Researcher: What is the target, and where is the binder modelled to sit?

Modeller: It is thioredoxin, a small redox protein, from an Alphaproteobacteria bacterium. The site covers the active-site cysteine motif and neighbouring loops. All structures and outcomes here are computed rather than measured, with binding changes reflecting how a structure prediction model rates each variant's interface.

Researcher: The target sequence is: MKVINDGEFAAEIQNSDVPVLVDFFAEWCSPCRQLTPVLEEVSNELGGKLKVVKMNIDDSPETPTNFGVRGIPTLIMFKNGEAVATHTGAMTKSKLTAWLNEQLD

The starting nanobody, our first incumbent, is: QVQLVESGGGLVQAGGSLRLSCAASGFTFEVWRMEWYRQAPGKEREGLAGIDNDGHGTRYADSVKGRFTISRDNAKNTVYLQMNSLKPEDTAVYYCNVYVYASPDLYLIYWGQGTQVTVSA

Predicted structure:
């Protein structure tokens, strides 16, 4: 999965033809590391209906601050450039899949 | 309630040194990782240094490695940033933060208000 920074964020969200899921993480965050392979599995199963990117909050603190991220991991889904759903905390694959299906209809 | 209060900022000449402090309250300080960040006018906030709960694990951004040293005093609930060989480009507001365990699935993030450092040529 692509890691993007504060400077790339606007373009990645605005230029996407599909919803964008942003995973806010840090390298020292154990639940963040556990979520990554789960995100990769679910992203592959969705077959391009969802774009998944990651943002390292240590390297790119401006975006998580602007969107009110108060914990990690945090997932925010963007549709048409707007934040439409937020989940704070790691999830199992089954919970992540259910949550994403609710957002993607 | 978690509070972080930075202090020790001010005006300093290039080549000089400054020691920042971040006083912490409202949580069990000695169990959590602490970090320092800065934000210059018109620039993105950048991470500078981090330190593990026991003081042994540290990391530094390449831009400050060798010049800045992070440390902590768990008896005083305080984290420090020793800044040496300061340059005008180090002029910024400096912030500390803490990541507090909330559950096996989540860390919560708290920030201080910041302290201004100005390095004159």
């Amino acid at each position: 999965m692509k890691v993007i920074n504060d400077g790339e964020f606007a373009a990645e969200i605005q230029n996407s033809d599909v919803p964008v899921l942003v995973d806010f993480f840090a390298e020292w965050c154990s639940p963040c590391r556990q979520l990554t392979p789960v995100l990769e599995e679910v992203s592959n199963e969705l077959g391009g209906k969802l774009k998944v990117v990651k943002m390292n909050i240590d390297d790119s603190p401006e975006t998580p601050t602007n969107f009110g991220v108060r914990g990690i991991p945090t997932l925010i889904m963007f549709k048409n450039g707007e934040a439409v759903a937020t989940h704070t905390g790691a999830m199992t694959k089954s919970k992540l899949t259910a949550w994403l299906n609710e957002q993607l209809d | 309630q978690v509070q972080l209060v930075e202090s020790g900022g001010g005006l300093v000449q290039a080549g000089g040194s400054l020691r920042l402090s971040c006083a912490a309250s409202g949580f069990t300080f000695e169990v959590w990782r602490m970090e320092w960040y800065r934000q210059a006018p018109g620039k993105e906030r950048e991470g500078l240094a981090g330190i593990d709960n026991d003081g042994h694990g540290t990391r530094y951004a390449d831009s400050v490695k060798g010049r800045f040293t992070i440390s902590r005093d768990n008896a005083k609930n305080t984290v420090y940033l020793q800044m040496n060989s300061l340059k005008p480009e180090d002029t910024a507001v400096y912030y500390c933060n803490v990541y507090v365990y909330a559950s096996p699935d989540l860390y919560l993030i708290y920030w201080g208000q910041g302290t201004q450092v100005t390095v004159s040529a």

Numbering is sequential along each chain. How do they meet?

Modeller: The binder's CDR3 loop forms backbone hydrogen bonds from D105, Y107 and I109 to target A90, I72 and R70, respectively. Binder R33, Y99 and Y107 rest against target W28, while framework residues reach target D58 and P61.

Researcher: The first trial is I109E. How does it fare?

Modeller: It is predicted to be damaging. Besides its backbone bond, the isoleucine lies against target R70 and G71. With glutamate, the model finds no reliable binding pose. A nearby arginine might seem to invite an acid, but nonpolar packing probably matters more here.

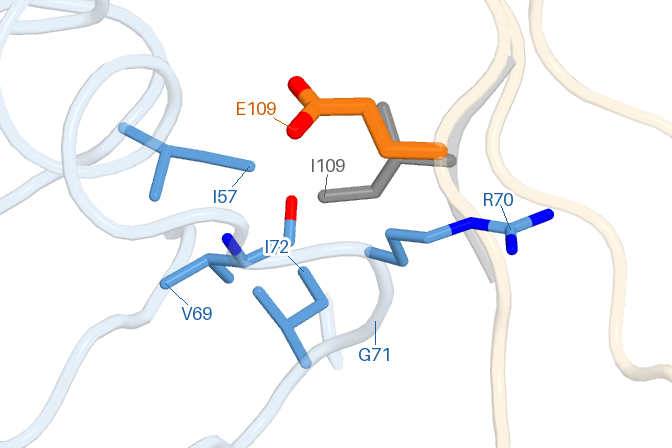
I109E, overlaid on the earlier pose near target R70 and G71, with the old side chain gray, the new one orange and target residues blue. Here and below, any dashes link polar atoms that lie close in one sampled model; the description keeps to bonds found in a majority of the models.

Researcher: What about L48V+D105G+Y107F?

Modeller: That combination is predicted to be damaging, and its placement is uncertain. Framework L48 has no lasting target contact, D105 bonds to target A90, and Y107 covers target W28 and P31. Losing the tyrosine hydroxyl or loosening the loop with glycine could matter, but the mutations cannot be separated.

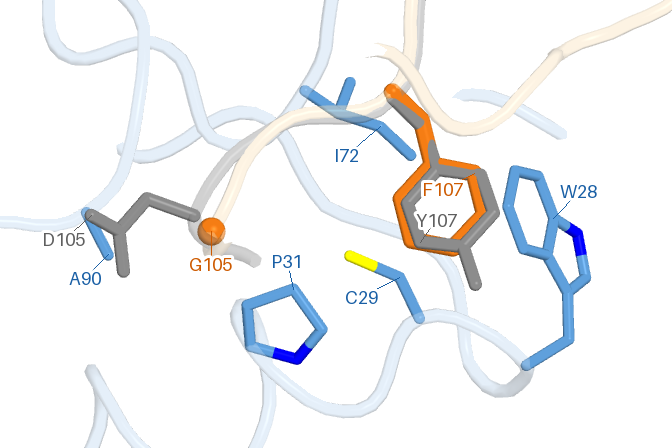
Y107F and D105G with target W28, P31, I72 and A90.

Researcher: And P104E?

Modeller: It is predicted to be tolerated, with essentially no change, so the incumbent stays. Proline and glutamate both only graze target P31, suggesting that this CDR3 position can do without proline's rigidity.

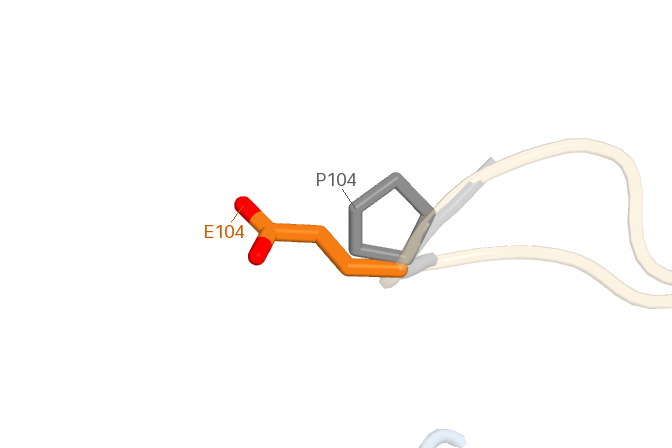
P104E, with no target residue close enough to draw.

Researcher: How does D52N+D105Y+I109F compare?

Modeller: The set is predicted to be damaging. D52, in CDR2, has no regular target partner, but the other mutations put rings where the backbone pairs with target A90 and R70. No dependable pose emerges. Crowding is plausible, though no single mutation can be blamed.

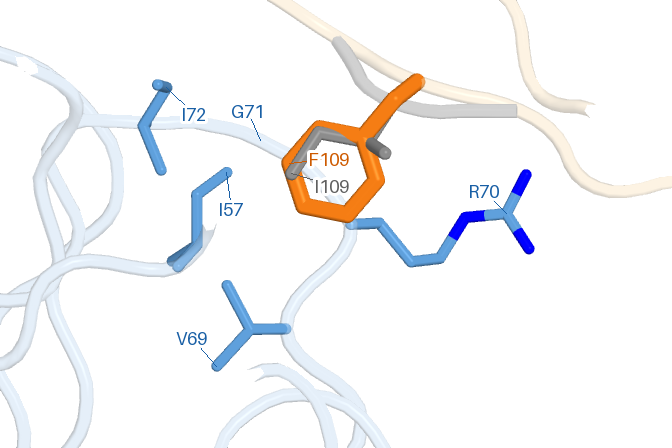
I109F from this combination, near target V69, R70 and G71.

Researcher: What does P104F do?

Modeller: It is predicted to be severely damaging, leaving no convincing pose. Proline's faint contact with target P31 does not explain that. Since glutamate is accepted, the bulky, hydrophobic ring may favor a different loop shape.

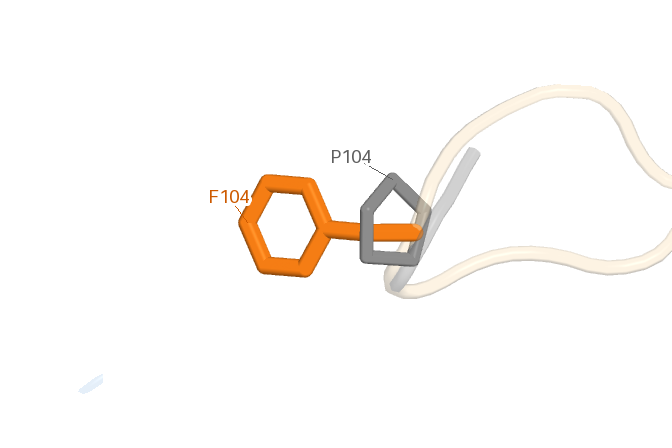
P104F, with no target residue within drawing range.

Researcher: What happens with Y99H?

Modeller: This mutation is predicted to be damaging. The CDR3 tyrosine sits against target W28 and I57 and hydrogen bonds to D58, whereas the histidine variant cannot be placed reliably. A smaller, more polar ring probably fills that space less well.

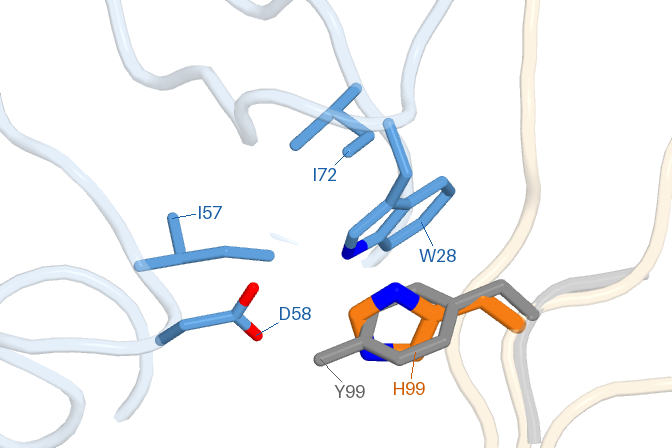
Y99H among target W28, I57, D58 and I72.

Researcher: And I109F by itself?

Modeller: Alone, it is also predicted to be damaging, with no trustworthy pose. Phenylalanine keeps the hydrophobic character that glutamate lacks, so the surface at target R70 and G71 seems to need isoleucine's compact shape as well.

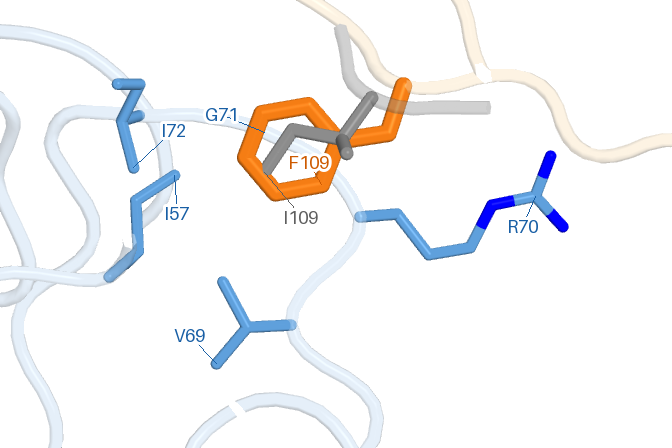
I109F alone, beside target R70, G71 and I72.

Researcher: How about G47K+L106D+I109Y?

Modeller: Together they are predicted to be very damaging, and the docking becomes uncertain. Framework G47 only skims target D58, but L106 nestles against target G71, I72 and T88, where a charge could be costly to bury. Position 109 also receives another ring. Any of these mutations could contribute.

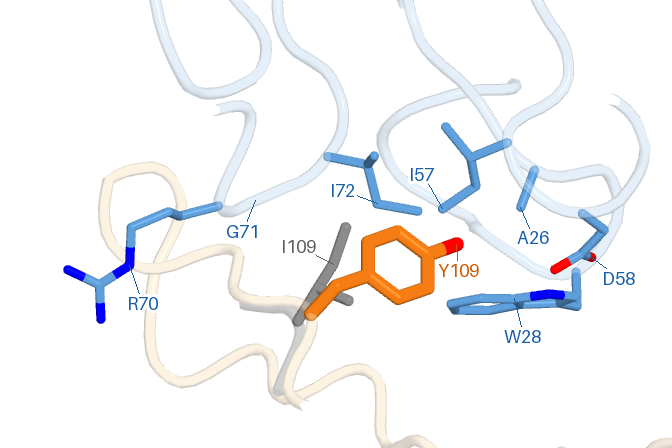
I109Y overlaid on the earlier pose, near target I57, R70 and G71.

Researcher: What comes of L108D?

Modeller: It is predicted to be strongly damaging, with no settled pose. The leucine merely brushes target R70 and G71, too little to explain this. Lying between two backbone-bonded residues, it may support an extended conformation that aspartate favors less.

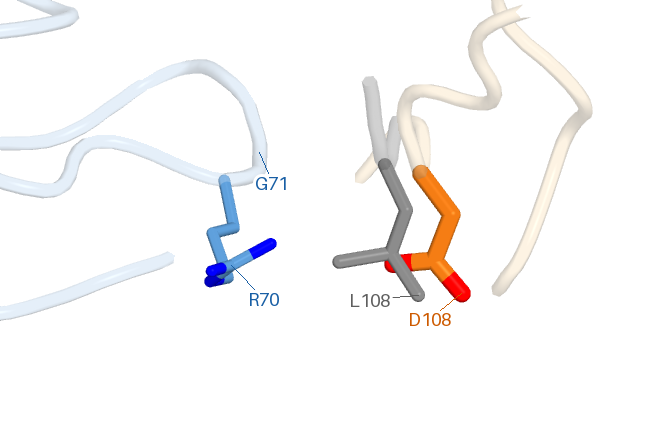
L108D beside target R70 and G71.

Researcher: And Y99F+L106V+Y107N?

Modeller: This trio is predicted to be highly damaging. It removes the hydroxyl of Y99, which bonds to target D58, shortens the side chain against target I72 and T88, and takes away the ring on target W28 and P31. Without a reliable pose or separate variants, their shares are unknown.

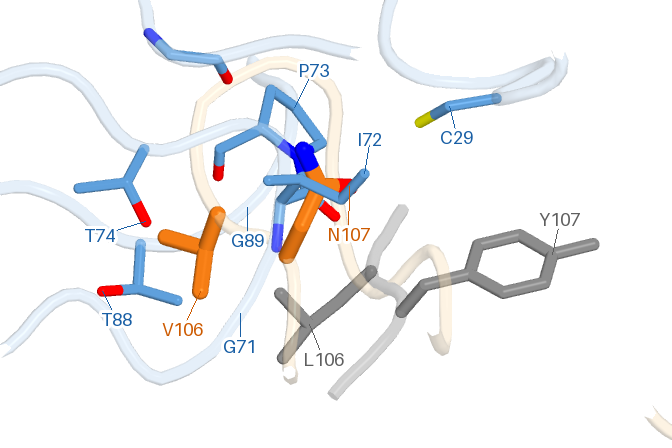
Y107N and L106V overlaid on the earlier pose, near target C29, I72 and T88.

Researcher: What of G47L+P104W+Y107E?

Modeller: These are predicted to be severely damaging, again without a credible pose. G47 and P104 have only marginal contacts, while Y107 covers target W28 and P31. Replacing that ring with a charge is one suspect, and tryptophan at 104 is another, given the phenylalanine result.

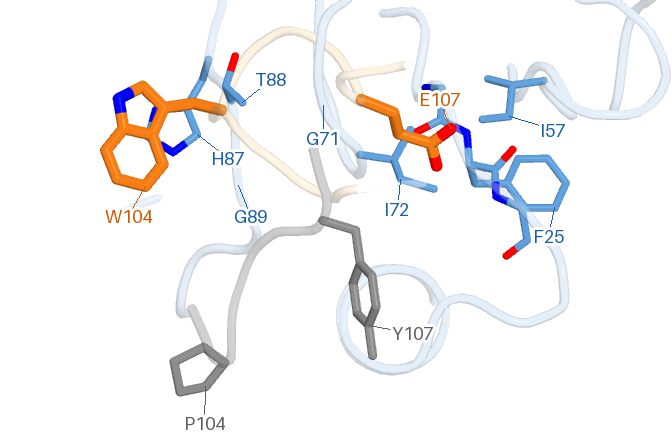
Y107E and P104W overlaid on the earlier pose, near target G71, I72 and T88.

Researcher: How does G47Y+D52N+D105G fare?

Modeller: It is predicted to be advantageous and becomes the incumbent. Y47 now rests on target P61, a natural partner for an aromatic ring. G105 keeps the backbone bond to target A90, which needs no side chain. N52 has no stable contact, though it removes a negative charge facing a site with several acids.

Elsewhere, binder R33 gains a salt bridge to target D58, R59 meets target D59 and Y99 reaches target G71, while L106 eases off target G71 and T88. The new ring is an appealing explanation, but no variant isolates it.

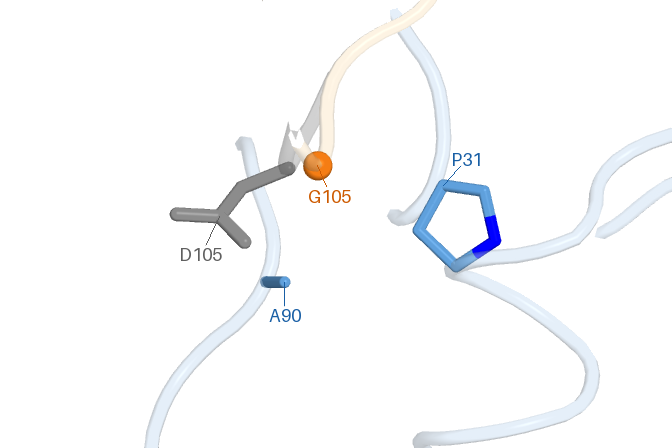
D105G with target P31 and A90.

Researcher: On that incumbent, what does Y99K+L106M+L108N do?

Modeller: It is predicted to be very damaging, and no clear pose survives. In the incumbent, Y99 contacts target W28, I57, G71 and I72 and bonds to the V69 backbone, a largely nonpolar setting ill suited to lysine. L106 and L108 touch only lightly, but the earlier L108D result makes position 108 a suspect too.

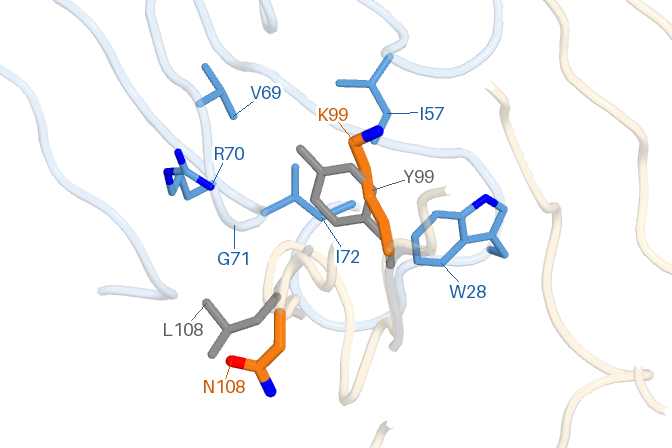
Y99K and L108N overlaid on the earlier pose, near target W28, I57 and R70.

Researcher: And Y47F?

Modeller: It is predicted to be advantageous, giving a new incumbent. Both rings lie on target P61, so the hydroxyl appears dispensable. Removing it may avoid burying an unpaired polar group, though the contacts do not show the cause.

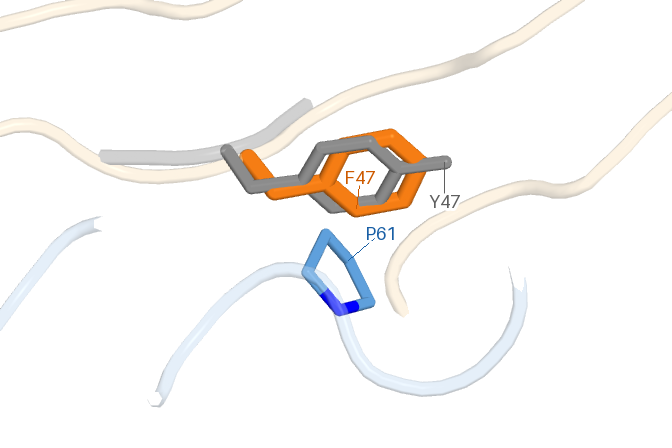
Y47F next to target P61.

Researcher: What about E30P?

Modeller: This is predicted to be strongly advantageous and is carried forward. Neither residue at this CDR1 position holds a target contact, so the effect looks indirect: proline may stiffen the loop, and another negative charge disappears. Binder R33 now lies on target W28, N52 hydrogen bonds to target D58, and L106 returns to target G71, which Y99 leaves. Binder E35 is also no longer close to the like-charged target D58.

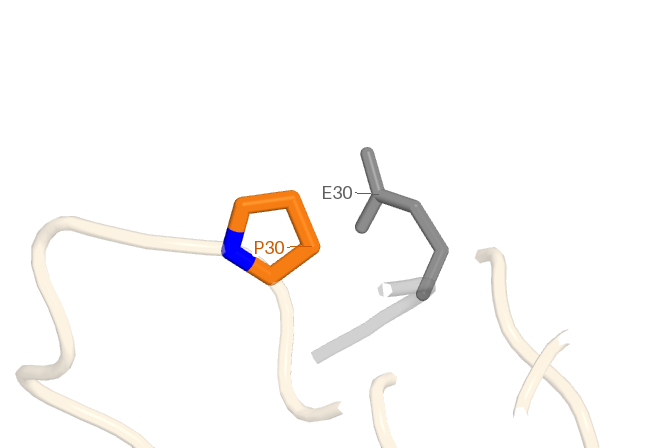
E30P, with the old binder overlaid on the new pose and no target residue close enough to draw.

Researcher: How does N52Y compare?

Modeller: It is predicted to be damaging. Tyrosine leans on target D58 but loses asparagine's hydrogen bond to it. Binder R59 gains a bond to that residue's backbone and Y99 regains target G71. However, E35 again approaches target D58, R33 no longer presses against that aspartate, and I109 slips off target V69 and G71. A small hydrogen-bond donor seems to fit better.

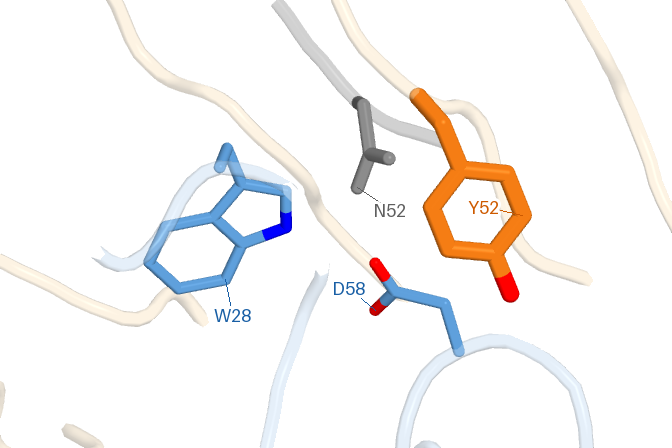
N52Y with target W28 and D58.

Researcher: And F29Y?

Modeller: It is predicted to be tolerated, with no real gain, so the incumbent stands. Neither ring in CDR1 keeps contact with the target. Binder R59 trades a backbone hydrogen bond to target D59 for a salt bridge with it, apparently an even exchange.

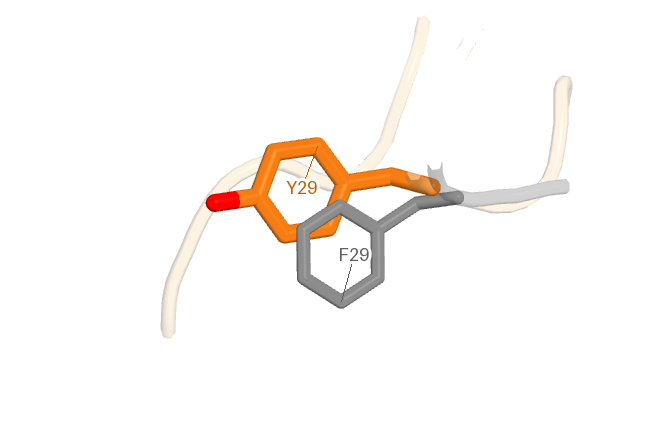
F29Y, with the old binder overlaid on the new pose and no target residue near enough to draw.

Researcher: Which design is best overall?

Modeller: The one carrying E30P+G47F+D52N+D105G, which has a confidently modelled interface and is predicted to bind far better than the start.

Its sequence is: QVQLVESGGGLVQAGGSLRLSCAASGFTFPVWRMEWYRQAPGKEREFLAGINNDGHGTRYADSVKGRFTISRDNAKNTVYLQMNSLKPEDTAVYYCNVYVYASPGLYLIYWGQGTQVTVSA

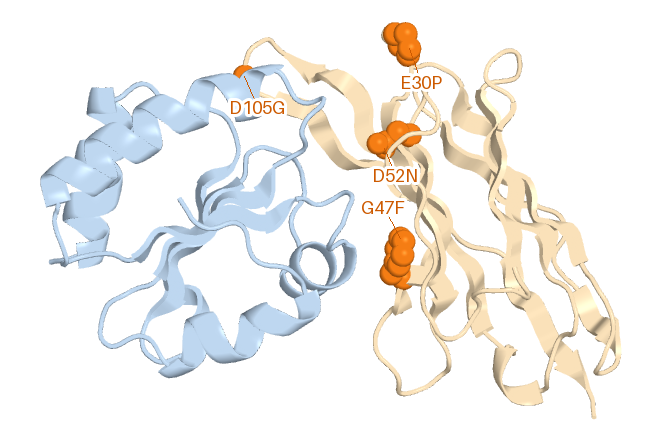
The final complex, with the target pale blue, the binder pale orange and side chains differing from the start as orange spheres.

Researcher: So what does this target want from a binder?

Modeller: The predictions favor a CDR3 that pairs its backbone with target A90, I72 and R70, through binder G105, Y107 and I109. They favor tyrosines at binder 99 and 107 around target W28, and compact, branched isoleucine at 109. Target P61 suits a phenylalanine at binder 47. The acidic target D58 and D59 suit donors and positive charges, supplied by binder R33, N52 and R59. Away from the interface, proline is favored at binder 30.

They disfavor glutamate or phenylalanine at binder 109, histidine at 99, tyrosine at 52, phenylalanine at 104 and aspartate at 108. The last two show that a position with little target contact can still matter greatly to predicted binding.